# Recognizing a mixed aromatic and polar site on a DMP19 domain protein

A surface that mixes aromatic rings with charged and amide side chains makes competing demands. The rings can be shielded from water by nonpolar packing, but a polar group buried along with them needs a partner to replace the water it loses. This case concerns such a site on a DNA mimic protein DMP19 C-terminal domain-containing protein from Lipacirellulaceae, approached by an 84-residue minibinder. All structures and binding outcomes here are computed, and none is measured.

Target sequence: MKVVRVQQCVLMLCLVAGGCRDSEPAVRMNWDGLWDKYHAVGYEGMEPPELLWLNTRAFIDSVNNGGVVSFFYNSGADHYSDTIVALSELKATVAVEKLRAVGDLFGSKVPSDLGGRNDIINSWDNQGREAKVCDSSDSELYDYFPELEKLLEAYLISHDFDPDYGF

Starting binder: MKLDNLTKEERMEIRKEALKTINELAPKSQKEEFQELIDKAYRILDKAEEHIKKAPPDEPSSRFLFYMSLINRIIRELEKILKE

Here is the predicted structure of the unmutated complex.
């Protein structure tokens, strides 16, 4: 059949001519794929754009669950410094500012361990200065998060990720 | 500051109870969108439950918090529809 041969020839010519041509795009890494990689290689085996995704998500989702104090009270803040770097790379100035404001409540260093952070947070007075900084930061972060989600999505697209979470 | 020390299962149950209560109400408008959001929230709960059973024990809590965050947003959207 001449029609079948023509289709096969066109396909073969595209492949032969295509040192510069992509006939179909590779499947882009999505959120589930990112976690599959994390479990295969661990945090230190991830590429910088992948860590930006993990750390920015951890920050946003912790704040949405229990305010910025919740980020520090959970495992995401094991990577506090990397999260500041991630937000800075996104040019998410408000998020950097508010995350640092709460981070500075820990003194000279945010403890890298969960128990160390929890012990400090548990020592804070619910009506004290630390609680007020957290409440003020939360208010500004909730208003800012639509912009941060846009910055993250644009970054992910620019790095060939699939930002569709599938829900 | 003392934070609630709820398990992942307890955090899911609170959201299931909220969704059940919301689902028993009759919105004045946007009935198809309302039902779609309910269905979506239950799909996310199913995913979170599957995640709890299958996730390695050393996985950070952030993936679980992602599911809870999505459900919180859906609950807020459902409540908005009910107020209209």
């Amino acid at each position: 059949m001449k029609v079948v041969r023509v289709q096969q020839c066109v396909l073969m010519l595209c492949l032969v001519a295509g040192g510069c041509r992509d006939s179909e795009p590779a499947v882009r890494m999505n959120w589930d794929g990112l976690w599959d990689k994390y479990h295969a290689v661990g945090y230190e085996g991830m590429e910088p754009p992948e860590l930006l995704w993990l750390n920015t998500r951890a920050f946003i989702d912790s704040v949405n669950n229990g305010g910025v104090v919740s980020f520090f009270y959970n495992s995401g803040a094991d990577h506090y410094s990397d999260t500041i770097v991630a937000l800075s790379e996104l040019k998410a100035t408000v998020a950097v500012e508010k995350l640092r404001a709460v981070g500075d409540l820990f003194g000279s260093k945010v403890p890298s361990d969960l128990g160390g952070r929890n012990d400090i947070i548990n020592s804070w007075d619910n009506q004290g200065r630390e609680a007020k900084v957290c409440d003020s930061s939360d208010s500004e972060l909730y208003d800012y998060f639509p912009e941060l989600e846009k910055l993250l999505e644009a970054y992910l697209i620019s790095h060939d990720f699939d930002p569709d979470y599938g829900f | 500051m003392k934070l609630d020390n709820l398990t992942k299962e307890e955090r899911m149950e609170i959201r299931k109870e909220a969704l059940k209560t919301i689902n028993e109400l009759a919105p004045k408008s946007q009935k198809e969108e309302f039902q779609e959001l309910i269905d979506k929230a239950y799909r996310i709960l199913d995913k979170a439950e599957e995640h709890i059973k299958k996730a390695p024990p050393d996985e950070p809590s952030s993936r679980f918090l992602f599911y809870m965050s999505l459900i919180n947003r859906i609950i807020r959207e459902l409540e908005k529809i009910l107020k209209e």

The binder initially meets the target mainly through its third helix. Its F66 lies against target W31, R57, D61, Y165 and F167, while its S69 hydrogen-bonds to target D61 and N64. The loop before this helix reaches target W35 and H39, and the binder's N-terminus touches a patch around target V69. Each mutant is made from the running best and compared with it, beginning with this design.

## P56L

Our model estimates that P56L diminishes binding. In the binder loop before helix 3, proline rests against target H39, whereas leucine finds no lasting partner. The binder shifts, gaining a salt bridge to target D36 and hydrogen bonds to target N65, but its N-terminal segment loses packing against target Y73, W124 and A131. That distant loss may matter more than the local one. The mutation is dropped.

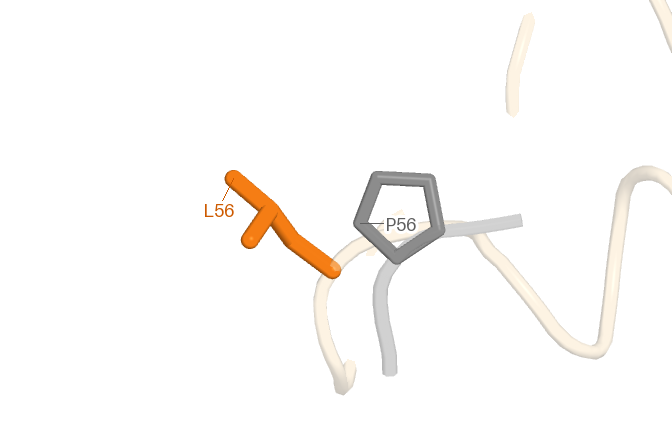
P56L, with the old binder laid onto the new pose, the old side chain gray and the new one orange; target residues, blue in the close-ups, are too distant to appear here. Each close-up shows one of several predicted models, with close polar atoms joined by dashes; the text follows the consensus of the predictions, so the two can differ.

## M1I

When introduced into this binder, M1I has little predicted effect on binding. Isoleucine retains the N-terminal methionine's packing against target V69, W124 and A131. Backbone hydrogen bonds to target I121, N122 and W124 give way to bonding with target N126, and binder F66 loses touch with target F167. The terminal patch appears to accept either nonpolar shape. Methionine stays.

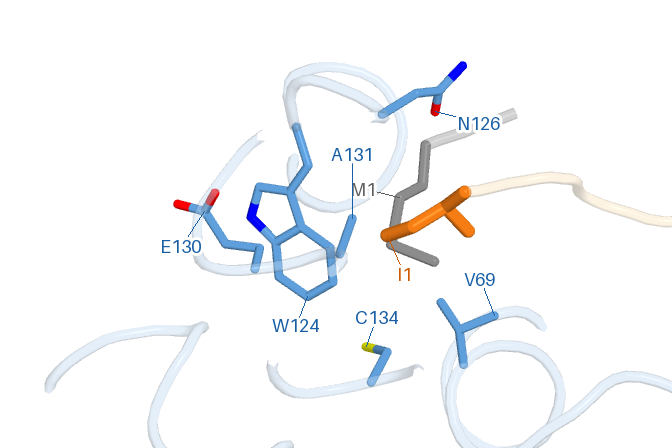
M1I near target V69, W124, N126 and A131, with the old binder laid onto the new pose.

## R63M+M68I+N72G

For R63M+M68I+N72G, the predicted consequence for complex formation is a large loss. All three positions lie in binder helix 3. M63 still packs against target W35, and I68 makes fuller contact with target N65 than methionine does. Glycine, however, gives up N72's hydrogen bond to the backbone of target N64. The pose moves, and binder S69 loses its bonds to target D61 and N64. Nonpolar contact seems a poor substitute for this polar network, though no single mutation can be blamed. None is kept.

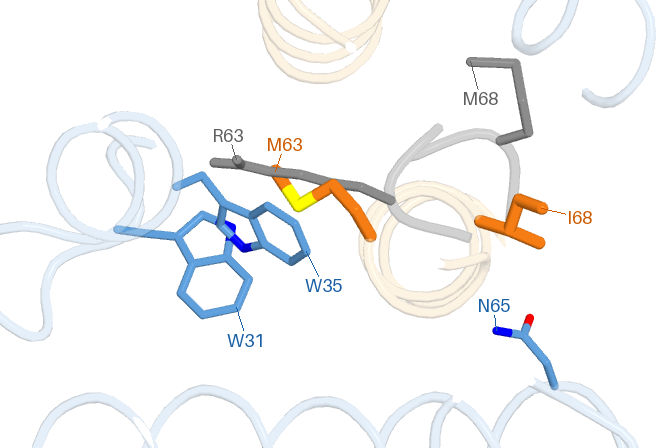
R63M and M68I near target W31, W35 and N65, with the old binder laid onto the new pose.

## E59F

Binding is evaluated for E59F, which is predicted to hurt it severely. The binder's loop glutamate packs against target W35 and H39 and hydrogen-bonds to the histidine. Phenylalanine cannot make that bond and may disturb the loop, but the mutant has no reliable placement on the target, so the cause remains uncertain. E59 is retained.

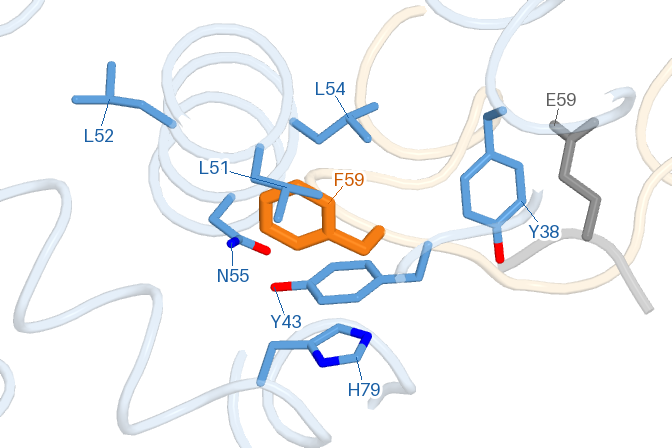
E59F laid onto the earlier design's pose, with target Y38, Y43, L54 and N55 among the residues drawn.

## S62Q

When S62Q is modeled, the complex is stabilized. Near the start of binder helix 3, serine touches only target A58. Glutamine keeps that contact and also reaches target W35. Its methylene groups can lie against an aromatic ring while its amide stays available to water or a polar partner, so the extra reach plausibly explains the gain. This mutant becomes the running best.

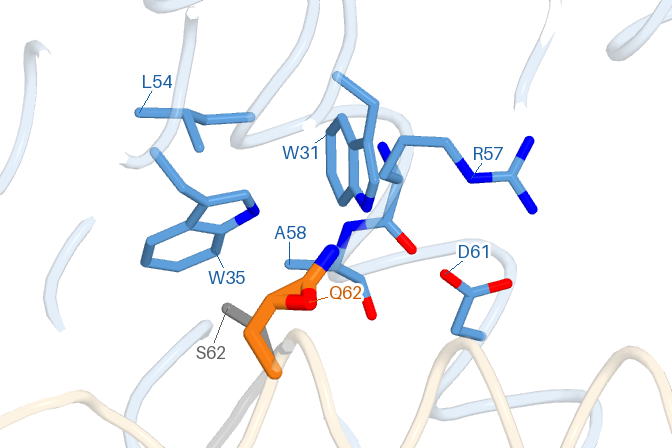
S62Q among target W31, W35, L54, R57, A58 and D61.

## I44F+R63G+Y67I

Predicted engagement of the target by the I44F+R63G+Y67I mutant wanes sharply. In the running best, I44 in helix 2 and Y67 in helix 3 both contact target F167, while R63 lies against target W35. The mutations reshape the surface facing F167 and replace arginine with glycine, which favors helices poorly. Either change could be costly, but no dependable pose emerges to distinguish them. The set is discarded.

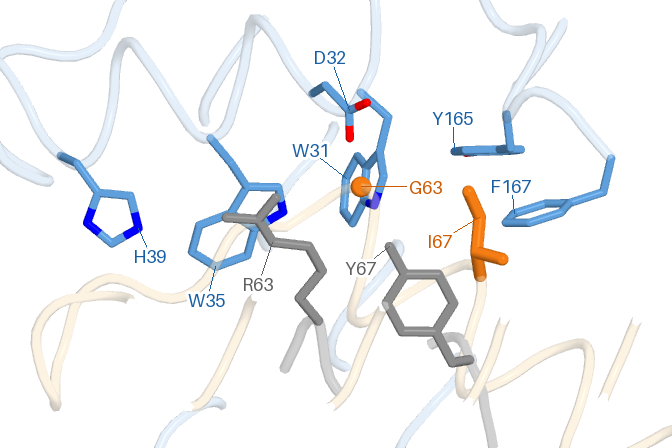
R63G and Y67I laid onto the earlier design's pose, near target W31, D32, W35 and F167.

## P60Y+L65N+R73L

Our model estimates that P60Y+L65N+R73L weakens binding. Tyrosine loses the loop proline's packing against target W35 and Y38. In binder helix 3, asparagine at 65 preserves the backbone hydrogen bond to target N65 but not leucine's packing. Leucine at 73 packs against target N64 and removes a positive charge near target R57, at the price of the salt bridge to target E149. Binder S69 and N72 gain bonds to target N65, while N72 releases the target N64 backbone. The losses apparently outweigh the gains, and the running best stands.

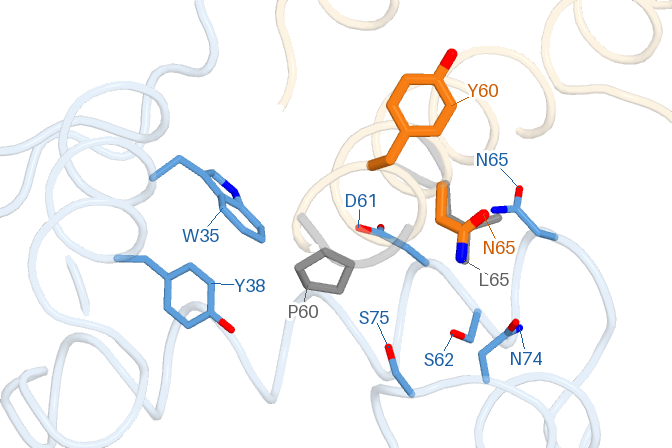
L65N and P60Y, with target W35, Y38, D61 and N65 among the residues drawn.

## F66Y+S69T+R76Y

When introduced together, F66Y+S69T+R76Y are predicted to impair binding greatly, leaving no credible pose. Within binder helix 3, tyrosine adds a hydroxyl to the closely surrounded F66 ring, and threonine adds a methyl where S69 bonds to target D61 and N64. The replaced R76 only grazes target N64. Even small additions may crowd the center of an interface, although their separate effects are unknown here. None is adopted.

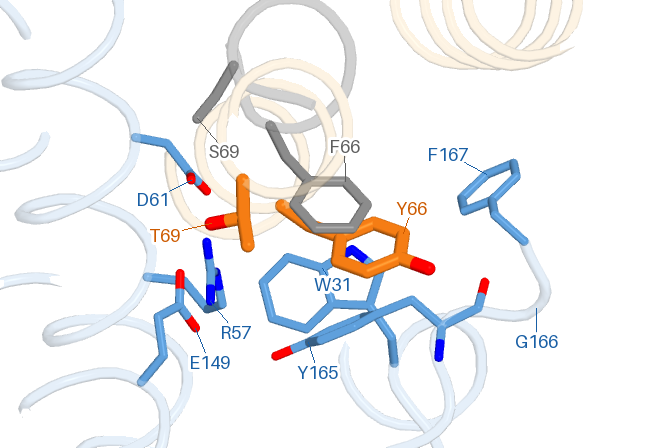
F66Y and S69T laid onto the earlier design's pose, near target W31, R57, D61, Y165 and F167.

## E59V+Q62G+E79N

The computed consequence of E59V+Q62G+E79N is a large loss in complex formation. Valine abandons E59's contacts with target W35 and H39. Glycine at 62 loses target A58 and scarcely reaches W35, while binder position 79, late in helix 3, has no persistent contact in either form. The binder moves, forming new bonds around target N64 and N65, but its L3, R15 and K40 lose target Y73, N65 and F167, respectively. The damage cannot be apportioned from this mutant, which is set aside.

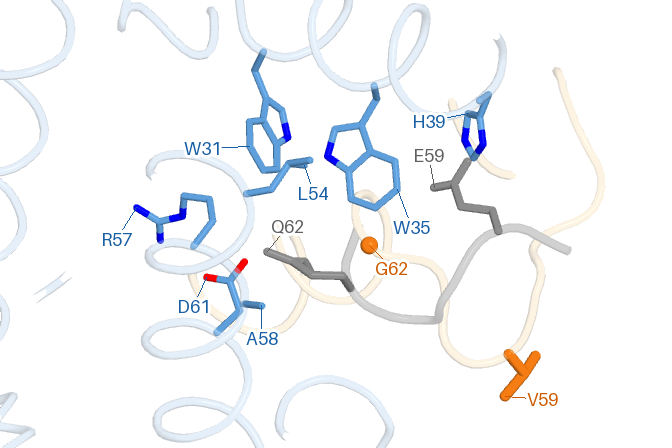
Q62G and E59V near target W35, H39, L54 and A58.

## E79N

Evaluated alone, E79N is predicted to hurt binding severely. Neither side chain holds a target contact, so local interactions do not explain the result. Binder N72 and R76 gain hydrogen bonds to target N65 and N64, while binder L3 again loses target Y73 and binder R15 loses target N65. An indirect effect on charge or helix stability is possible. The preceding mutant's loss therefore need not arise at positions 59 or 62. E79 stays.

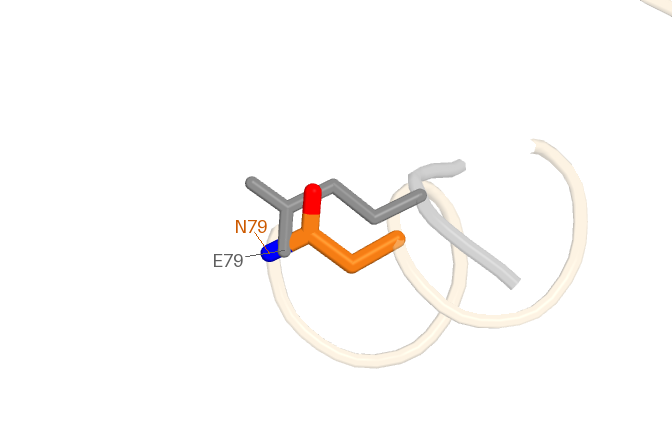
E79N, with no target residue close enough to be drawn.

## R63I+S69R+R76W

When R63I+S69R+R76W is modeled, the complex is strongly destabilized and has no trustworthy arrangement. These helix 3 mutations put a branched side chain where R63 meets target W35, and a large ring where R76 brushes target N64. Arginine at 69 could in principle pair with target D61, but may be too long for the space serine occupies. The combination leaves that idea untested and is not kept.

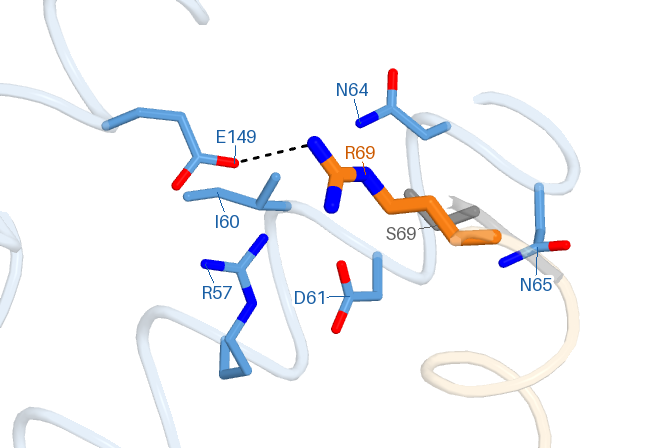
S69R near target R57, I60, D61, N64, N65 and E149.

## M1Y

Predicted engagement by the M1Y mutant persists essentially unchanged. Tyrosine packs against target V69, I121 and A131 as methionine does, and exchanges target W124 for N126. The terminal backbone hydrogen bonds disappear, as does binder F66's contact with target F167. As with isoleucine, the result suggests a tolerant terminus. M1 is retained.

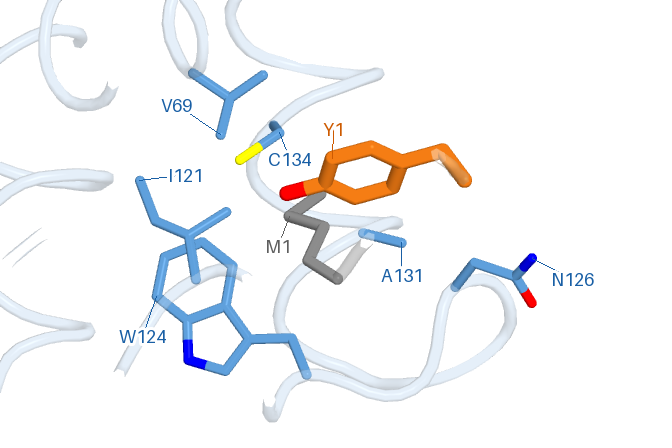
M1Y near target V69, I121, W124, N126 and A131, with the old binder laid onto the new pose.

## K16N+P56K+R73Q

Our model estimates that K16N+P56K+R73Q boosts binding. Binder position 16, in helix 1, has no stable contact before or after, and lysine at 56 gives up proline's contact with target H39. Glutamine at 73 replaces the salt bridge to target E149 with hydrogen bonds to E149 and N64, packs against N64, and removes the like charge beside target R57. Binder S69 and R76 gain contacts with target N64, and binder P60 reaches target H39. Meanwhile binder K47 leaves target F167, and binder E59 loses its packing on target W35 and H39.

A neutral amide plausibly suits a position between opposite charges, since it avoids repulsion while offering hydrogen bonds that leucine cannot. R73Q is not isolated, however, so the credit belongs to the set. All three mutations enter the running best.

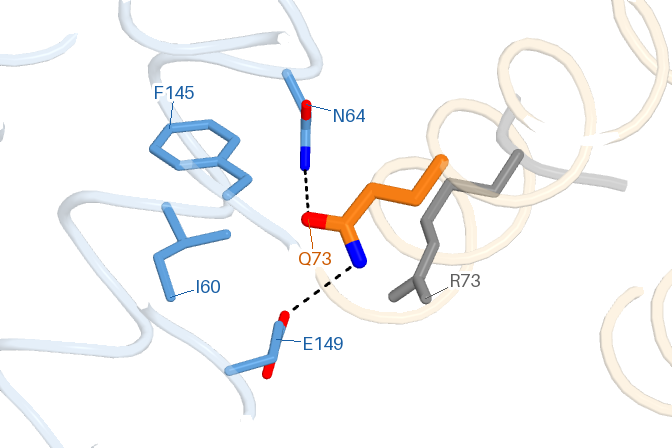
R73Q among target I60, N64, F145 and E149.

## R11K+R15F+T21I

When introduced into binder helix 1, R11K+R15F+T21I impair predicted binding. R15 hydrogen-bonds to target N65 and R11 lightly touches it, but neither replacement maintains contact. Position 21 has no regular partner in either form. Losing the arginine's hydrogen bond is the most evident explanation, though it is not tested alone. The running best is unchanged.

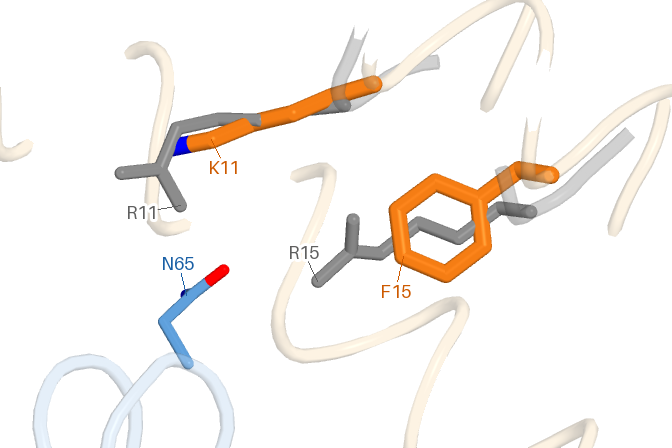
R15F and R11K beside target N65.

## R43K+E59D+S61T

For R43K+E59D+S61T, the predicted consequence is a large loss, with no well-defined complex. Each mutation is chemically conservative. Binder R43, in helix 2, only skims target F167, loop residue E59 now only skims target H39, and S61 in helix 3 has no consistent contact. Such slight contacts do not account for the result, which may reflect the binder's own conformation. The mutations are dropped.

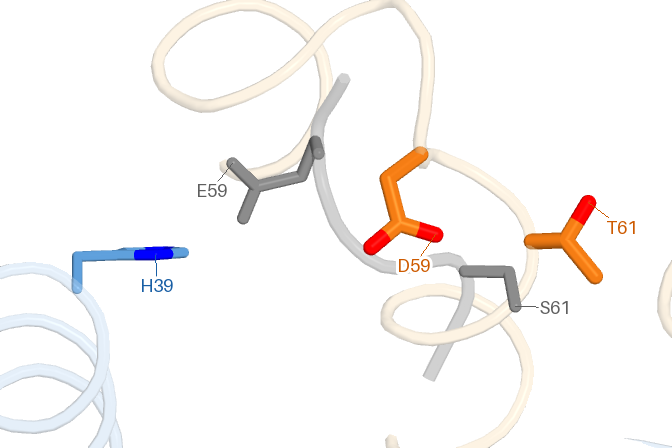
E59D and S61T laid onto the earlier design's pose, beside target H39.

## The final design

The overall best carries K16N+P56K+S62Q+R73Q. Its predicted binding is far better than that of the starting binder, and its interface is modeled with confidence.

Final binder: MKLDNLTKEERMEIRNEALKTINELAPKSQKEEFQELIDKAYRILDKAEEHIKKAKPDEPSQRFLFYMSLINQIIRELEKILKE

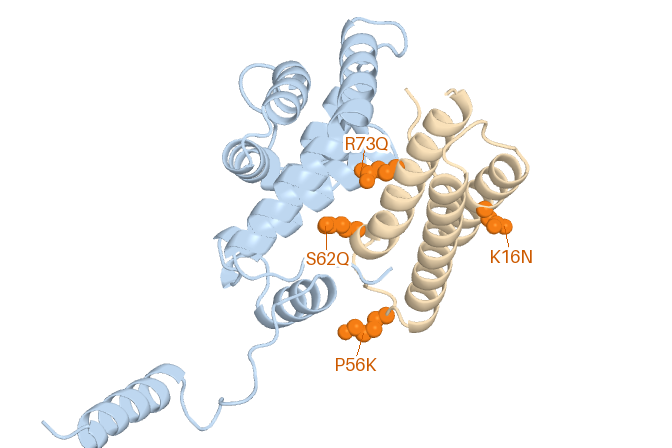
The final complex, with the target pale blue, the binder pale orange and the side chains that differ from the start shown as orange spheres.

## What the target asks of a binder

The predictions favor an interface carried by helix 3, with nonpolar packing beside a network of hydrogen bonds. Binder F66 occupies the aromatic center, while binder K40, I44, Y67 and L70 gather around target F167. Binder P60, Q62 and R63 cover target W35. Glutamine at 62 is the only gain traced to a single mutation, and in the final model it also bonds to the backbone of target L54, while R63 pairs with target D32.

On the polar side, the models favor a small hydroxyl at binder position 69 for target D61 and N64, and a neutral amide at 73 for target N64 and E149. Binder N72 and R76 also bond to target N64, and binder R15 and the L65 backbone bond to target N65. Most of these preferences rest on modeled contacts and combined mutations. Binder position 1 accepts methionine, isoleucine or tyrosine about equally.

The predictions argue against exchanging polar partners for nonpolar bulk, enlarging positions 66 and 69, or placing glycine in helix 3, although these changes are tested only in combinations. They also favor keeping E59 and E79, so a residue with little or no target contact should not be assumed free to change.